Substitutions in an antibody against glycine cleavage system H protein

The target is glycine cleavage system H protein from Clostridiales Family XVII. Incertae Sedis.

Target sequence: MATVSECNIPEDRYYWIDKHVWARRLAGDEIEVGITDPAQALAGKILVCRIKKVGRELKRGASAATLESGKWVGGVSTPVAGVISQINEAAENDPESLNRDPYGTWLFRLHASSPDEDLALLVTGADAVSLYQQKILQDGISCHHS

Starting antibody Fv, numbered sequentially along each chain: VH: QVQLVQSGAEVKKPGSSVKVSCKASGGSLEFYSFSWVRQAPGQGLEWMGWIFVIIGTTNYAQKFQGRVIITADESSNTAYMELNSLKSEDTAVYYCAKDKQEETEFMIRKGPQPFDIWGQGTMVTVSS VL: DIVLTQTPLSLPVSLGDQASISCRSSQSLLDSDGDTQLHWYLQKPGQSPKLLIYKVSNRDSGVPDRFSGSGSGTDFTLKISRVEAEDLGVYFCSQVDDKNTATFGAGTKLELK

All structures and binding changes described here are computational predictions, not experimental observations.

The first variant puts arginine in place of heavy Lys110, in CDR-H3. Applied to the starting design, this is predicted to be binding-neutral. Arginine preserves the salt bridge to target Glu68 and the backbone hydrogen bond with Lys71, but gives up a hydrogen bond to Gly70 and packing against Trp72 and Val73. One long cation apparently serves as well as the other, and the starting design remains the current lead.

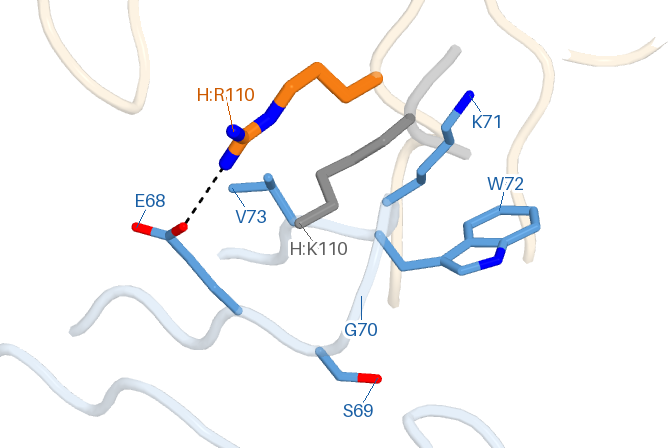
Arginine in place of heavy Lys110 near target Glu68 and Lys71, with the old side chain gray, the new one orange and target residues blue. Here and below, any dashes link polar atoms that lie close in one sampled model; the text goes by what most predictions agree on, which may be fewer bonds.

The next variant repeats that substitution and adds arginine in place of heavy Thr104. The bottom line for the pair is improved predicted binding. Threonine has no stable contact, whereas the longer Arg104 hydrogen-bonds to the backbone of target Leu42 and lies against Trp72. Heavy Glu105 also gains contacts with target His20 and Leu42. Since Arg110 alone is neutral, Arg104 is the likely source of the gain. Both arginines enter the current lead.

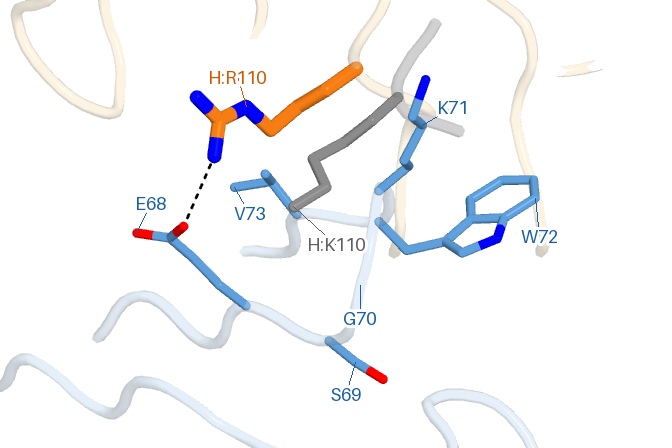
Arginine in place of heavy Lys110, beside target residues Glu68 through Val73.

Serine then replaces heavy Ile55, in CDR-H2, and asparagine replaces light Asp33, in CDR-L1. Their predicted effect on binding, judged against the current lead, is neutral. Ile55 only grazes target Glu68 and Val73, and serine makes no lasting contact. Uncharged Asn33 loses the salt bridge and packing with target Lys71, suggesting that this charge pair is dispensable. Neither substitution is kept.

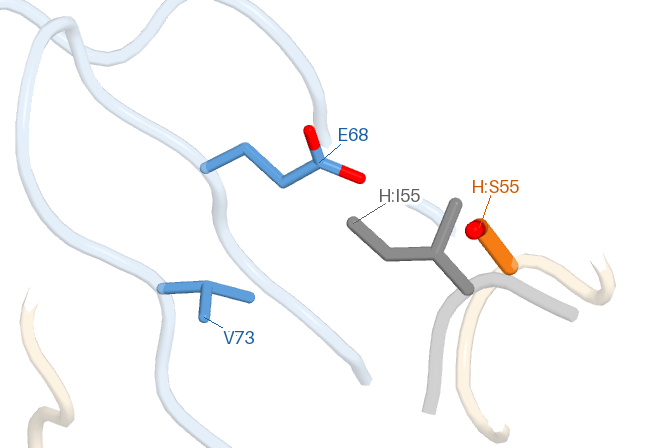
Serine in place of heavy Ile55, near target Glu68 and Val73.

Applied to the current lead, threonine in place of heavy Arg104 with leucine in place of heavy Arg110 is predicted to disfavor binding. Thr104 touches target Trp72 but loses the hydrogen bond to Leu42. Leu110 retains the backbone bond and packing but cannot pair with target Glu68. Either loss could contribute, although the decline fits a useful role for Arg104. Both arginines stay.

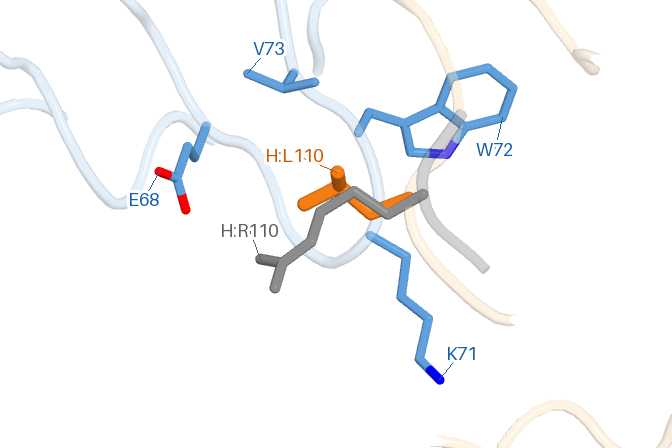
Leucine in place of heavy Arg110, near target Glu68, Lys71, Trp72 and Val73.

For phenylalanine in place of heavy Glu103 with aspartate in place of heavy Arg110, the prediction is that binding is unaffected. Either residue at 103 merely brushes target Trp72. Asp110 loses the Glu68 salt bridge and its packing, keeping only the backbone bond with target Lys71. Tolerance of a charge reversal suggests that the main chain matters more here than the side chain. The current lead stands.

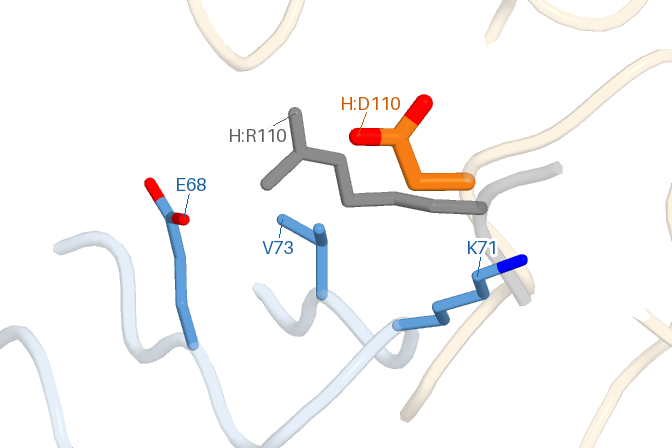
Aspartate in place of heavy Arg110, near target Glu68, Lys71 and Val73.

Leucine next replaces both heavy Phe106 and heavy Arg109. The computed effect is a reduction in binding. Phe106 rests on target Ala39, while Leu106 lies against Lys19 and His20 instead. Leu109 keeps the contact with target Trp72 and adds one with Lys71. Losing the broad aromatic ring at 106 is a plausible cause, but the two substitutions cannot be separated, and both are dropped.

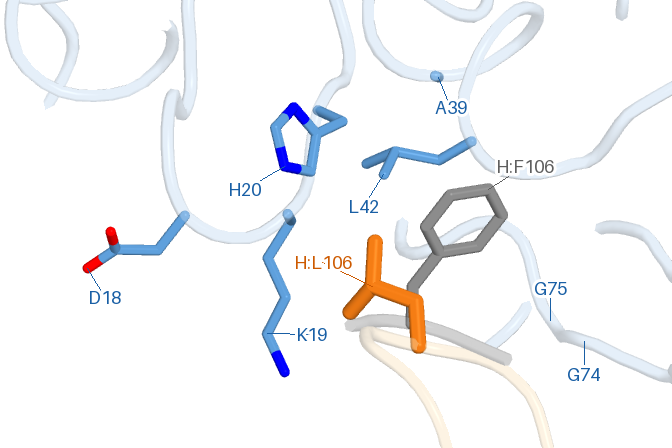
Leucine in place of heavy Phe106, near target Lys19, His20 and Ala39.

Proline in place of heavy Phe52, combined with arginine in place of heavy Ile108, is expected to disfavor binding. Arg108 preserves the backbone hydrogen bond with target Val73. Proline, however, loses the phenyl ring's contact with that valine, and heavy Ile54 loses its own. Poorer hydrophobic cover of Val73, or proline's constraint on CDR-H2, may be responsible, though Arg108 could share the blame. The current lead is unchanged.

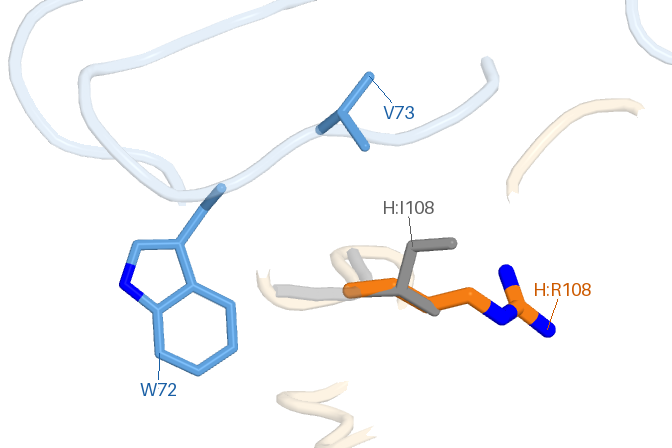
Arginine in place of heavy Ile108, beside target Trp72 and Val73.

With methionine in place of heavy Phe52 and tyrosine in place of heavy Arg110, predicted binding comes out unaffected. Unlike proline, the flexible, nonpolar methionine still reaches target Val73. Tyr110 keeps the backbone bond and the packing on target Lys71 and Val73, so the Glu68 salt bridge again disappears without evident cost. Neither is carried forward.

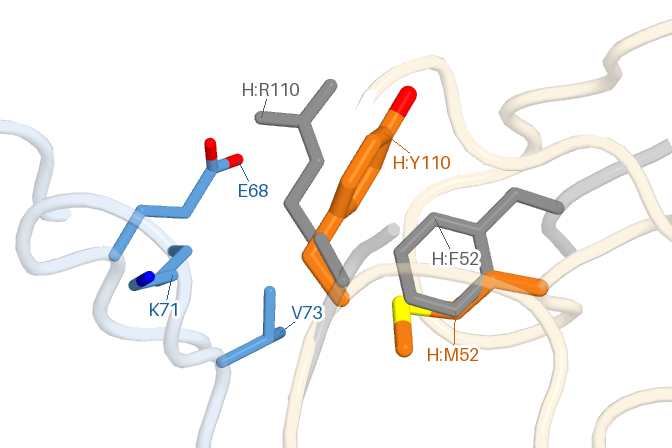
Tyrosine in place of heavy Arg110 and methionine in place of heavy Phe52, near target Glu68, Lys71 and Val73.

The modelled effect of leucine in place of heavy Phe31, in CDR-H1, with tyrosine in place of heavy Phe106 is neutral. Leu31 only skims target Gly75, on which the ring sits. Tyr106 keeps the contact with target Ala39, hydrogen-bonds to its backbone and reaches His20 and Leu42. A loss at one site may offset a gain at the other, or both may matter little. The current lead keeps its phenylalanines.

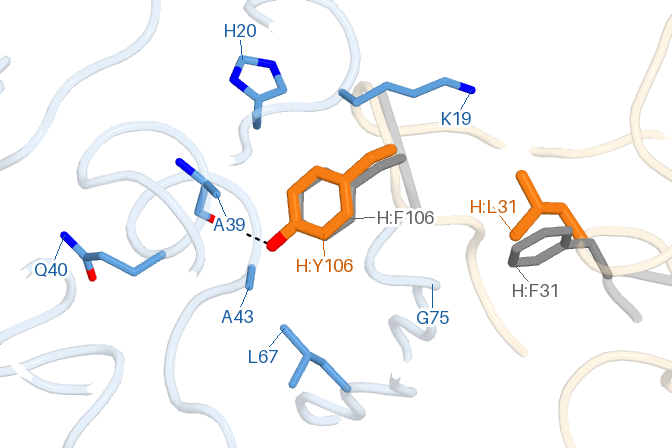
Tyrosine in place of heavy Phe106 and leucine in place of heavy Phe31, near target His20, Ala39 and Gly75.

Applied alone to the current lead, leucine in place of heavy Ile54 is predicted to favor binding. Isoleucine contacts target Thr66 and Val73, whereas leucine lies along Val73, Gly74 and Gly75. Glycines leave a strand's backbone exposed, and leucine, which branches farther from its own main chain, probably fits this surface better. Heavy Glu30 also gains a salt bridge to target Lys52 and shifts its hydrogen bond to the backbone of Ser63. Leu54 joins the current lead.

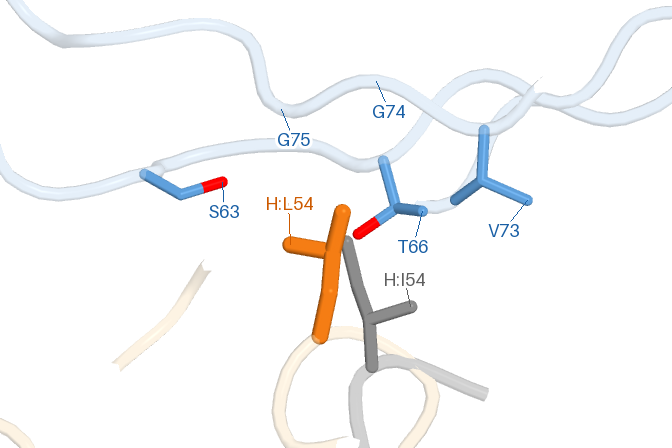
Leucine in place of heavy Ile54, near target Thr66, Val73, Gly74 and Gly75.

Arginine in place of heavy Thr57 with glycine in place of heavy Glu105 yields improved computed binding. Neither residue at 57 engages the target. Glycine, which scarcely meets target Leu42, gives up glutamate's hydrogen bond to His20 and salt bridge to Lys135, but also escapes the like charge of Asp139. Heavy Arg104 now packs against target Leu42, and heavy Phe106 against Leu67 rather than Leu42. Relief of repulsion or added loop flexibility might help, although neither substitution is tested alone. This becomes the current lead.

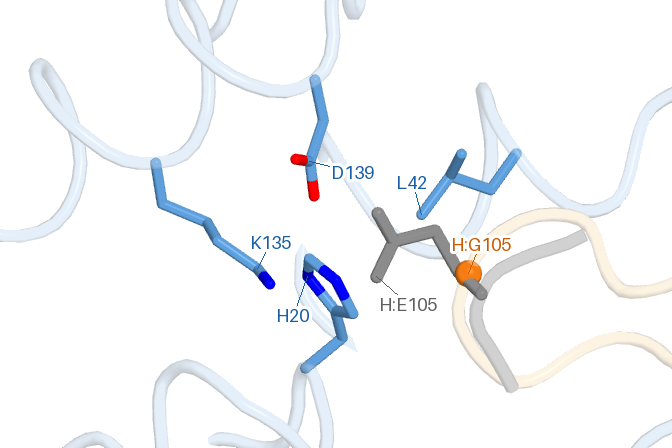
Glycine in place of heavy Glu105, near target His20, Leu42, Lys135 and Asp139.

The predicted effect of tyrosine in place of heavy Phe31 with glutamate in place of heavy Asp116 is a large reduction in binding. Phe31 lies against target Ser63 and Gly75, but tyrosine makes only glancing contacts. Heavy Glu30 and Leu54 lose hydrogen bonds to target Ser63 and Thr66, and heavy Glu74 loses a salt bridge to Lys52. Position 116 makes no stable contact either way, so any effect there is presumably indirect. The pair is discarded.

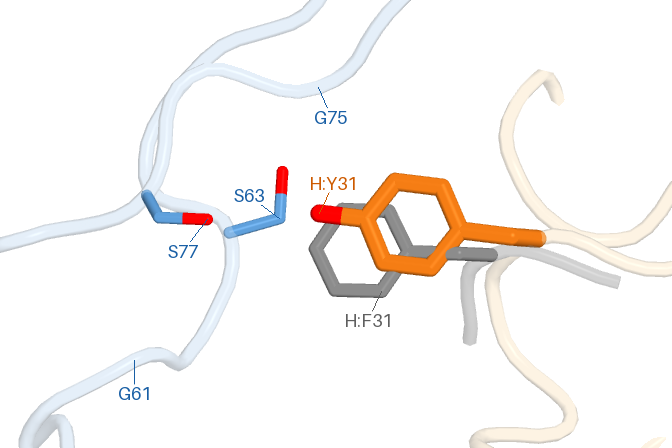
Tyrosine in place of heavy Phe31, near target Gly61, Ser63, Gly75 and Ser77.

Tyrosine in place of heavy Phe31, now with arginine in place of heavy Glu103, is predicted to disfavor binding. Position 103 remains marginal to target Trp72. This time Tyr31 hydrogen-bonds to target Gly61, Ser63 and Ser77, yet the packing on Gly75 and the heavy Glu74 bridge to Lys52 are again lost. Two declines with different partners suggest that the hydroxyl suits this site poorly, even when it finds bonds. The current lead stands.

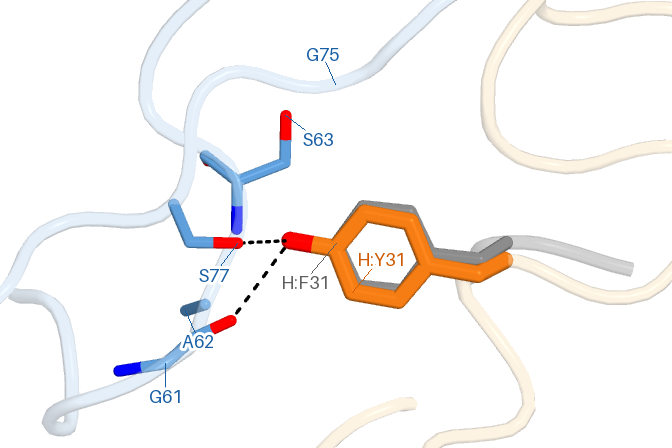
Tyrosine in place of heavy Phe31, among target Gly61, Ala62, Ser63, Gly75 and Ser77.

For phenylalanine in place of heavy Leu29 with aspartate in place of heavy Gly56, the computed result is poorer binding. Neither position contacts the target steadily, before or after. However, heavy Glu30 and Phe31 lose their packing on target Ser63, and heavy Leu54 loses its bond to Thr66. The added bulk may reshape the loops that present these residues. Neither substitution is kept.

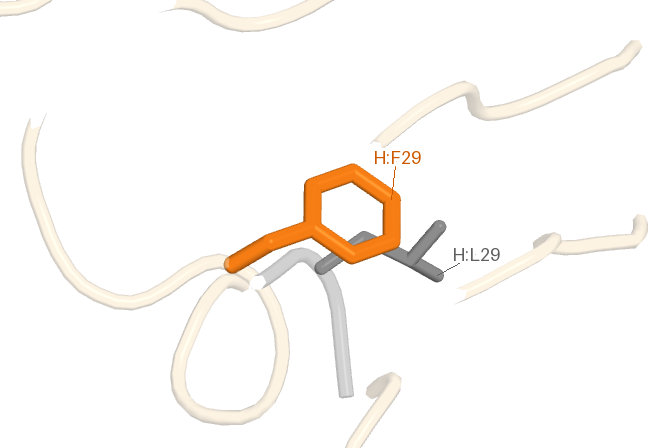
Phenylalanine in place of heavy Leu29, with no target residue close enough to be drawn.

The expected effect of isoleucine in place of heavy Leu54 with valine in place of heavy Ile55 is a reduction in binding. Val55 still touches target Val73. Ile54 packs on target Thr66, but loses leucine's backbone hydrogen bond to it and the contacts with Gly74 and Gly75. This agrees with the earlier preference for Leu54, which stays in the current lead.

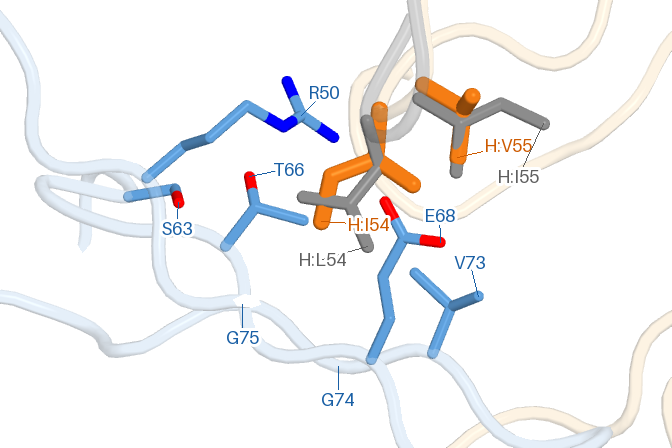
Isoleucine in place of heavy Leu54 and valine in place of heavy Ile55, near target Thr66, Val73, Gly74 and Gly75.

Applied to the current lead, aspartate in place of heavy Glu30 with glutamate in place of heavy Arg109 disfavors binding in the prediction. Glu109 keeps its packing and turns a like-charge encounter with target Lys71 into a salt bridge. The shorter Asp30 loses the bridge to target Lys52 and the hydrogen bond to Ser63. Lost reach at 30 seems the likelier cause, though it is not isolated. Both are set aside.

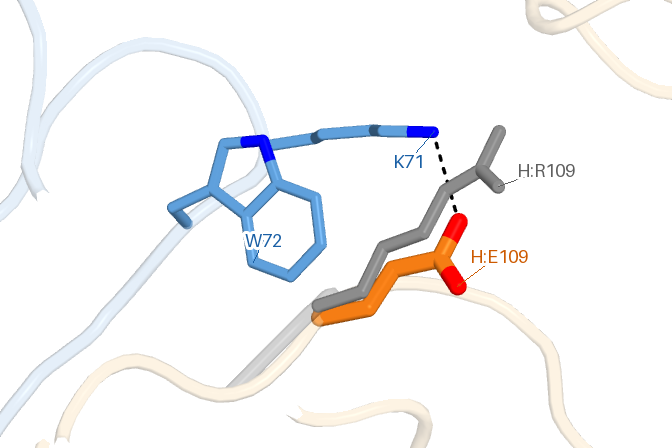
Glutamate in place of heavy Arg109, beside target Lys71 and Trp72.

The best design overall carries heavy Leu54, Arg57, Arg104, Gly105 and Arg110, with the light chain unchanged. Its interface is confidently modelled, and it is predicted to bind far better than the starting design.

Final sequence: VH: QVQLVQSGAEVKKPGSSVKVSCKASGGSLEFYSFSWVRQAPGQGLEWMGWIFVLIGRTNYAQKFQGRVIITADESSNTAYMELNSLKSEDTAVYYCAKDKQEERGFMIRRGPQPFDIWGQGTMVTVSS VL: DIVLTQTPLSLPVSLGDQASISCRSSQSLLDSDGDTQLHWYLQKPGQSPKLLIYKVSNRDSGVPDRFSGSGSGTDFTLKISRVEAEDLGVYFCSQVDDKNTATFGAGTKLELK

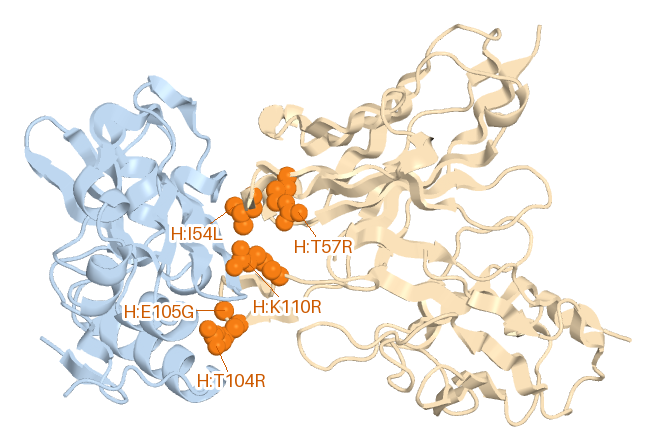
The final complex, with the target pale blue, the antibody pale orange and side chains that differ from the start as orange spheres.

The predictions favor a binder that follows the target strand from Lys71 to Gly75. Heavy positions 108 and 110 pair with it through their backbones, and 110 tolerates varied side chains. Nonpolar residues cover it: phenylalanine or methionine at heavy 52, leucine at 54, phenylalanine at 31, and Met107, which is never varied. Toward target Ala39, Leu42 and Ala43, the favored designs have an aromatic ring at heavy 106 and arginine at 104, with Gly105 and Arg57 favored only as a pair. Glutamate at heavy 30 has the length to reach target Lys52 and Ser63.

The predictions argue against isoleucine at heavy 54 and tyrosine at 31. Less certainly, because each appears only with one partner, they discourage proline at 52, leucine at 106, aspartate at 30 and added bulk at 29 and 56. Salt bridges to target Glu68 and Lys71 appear to matter less than a close fit along the strand.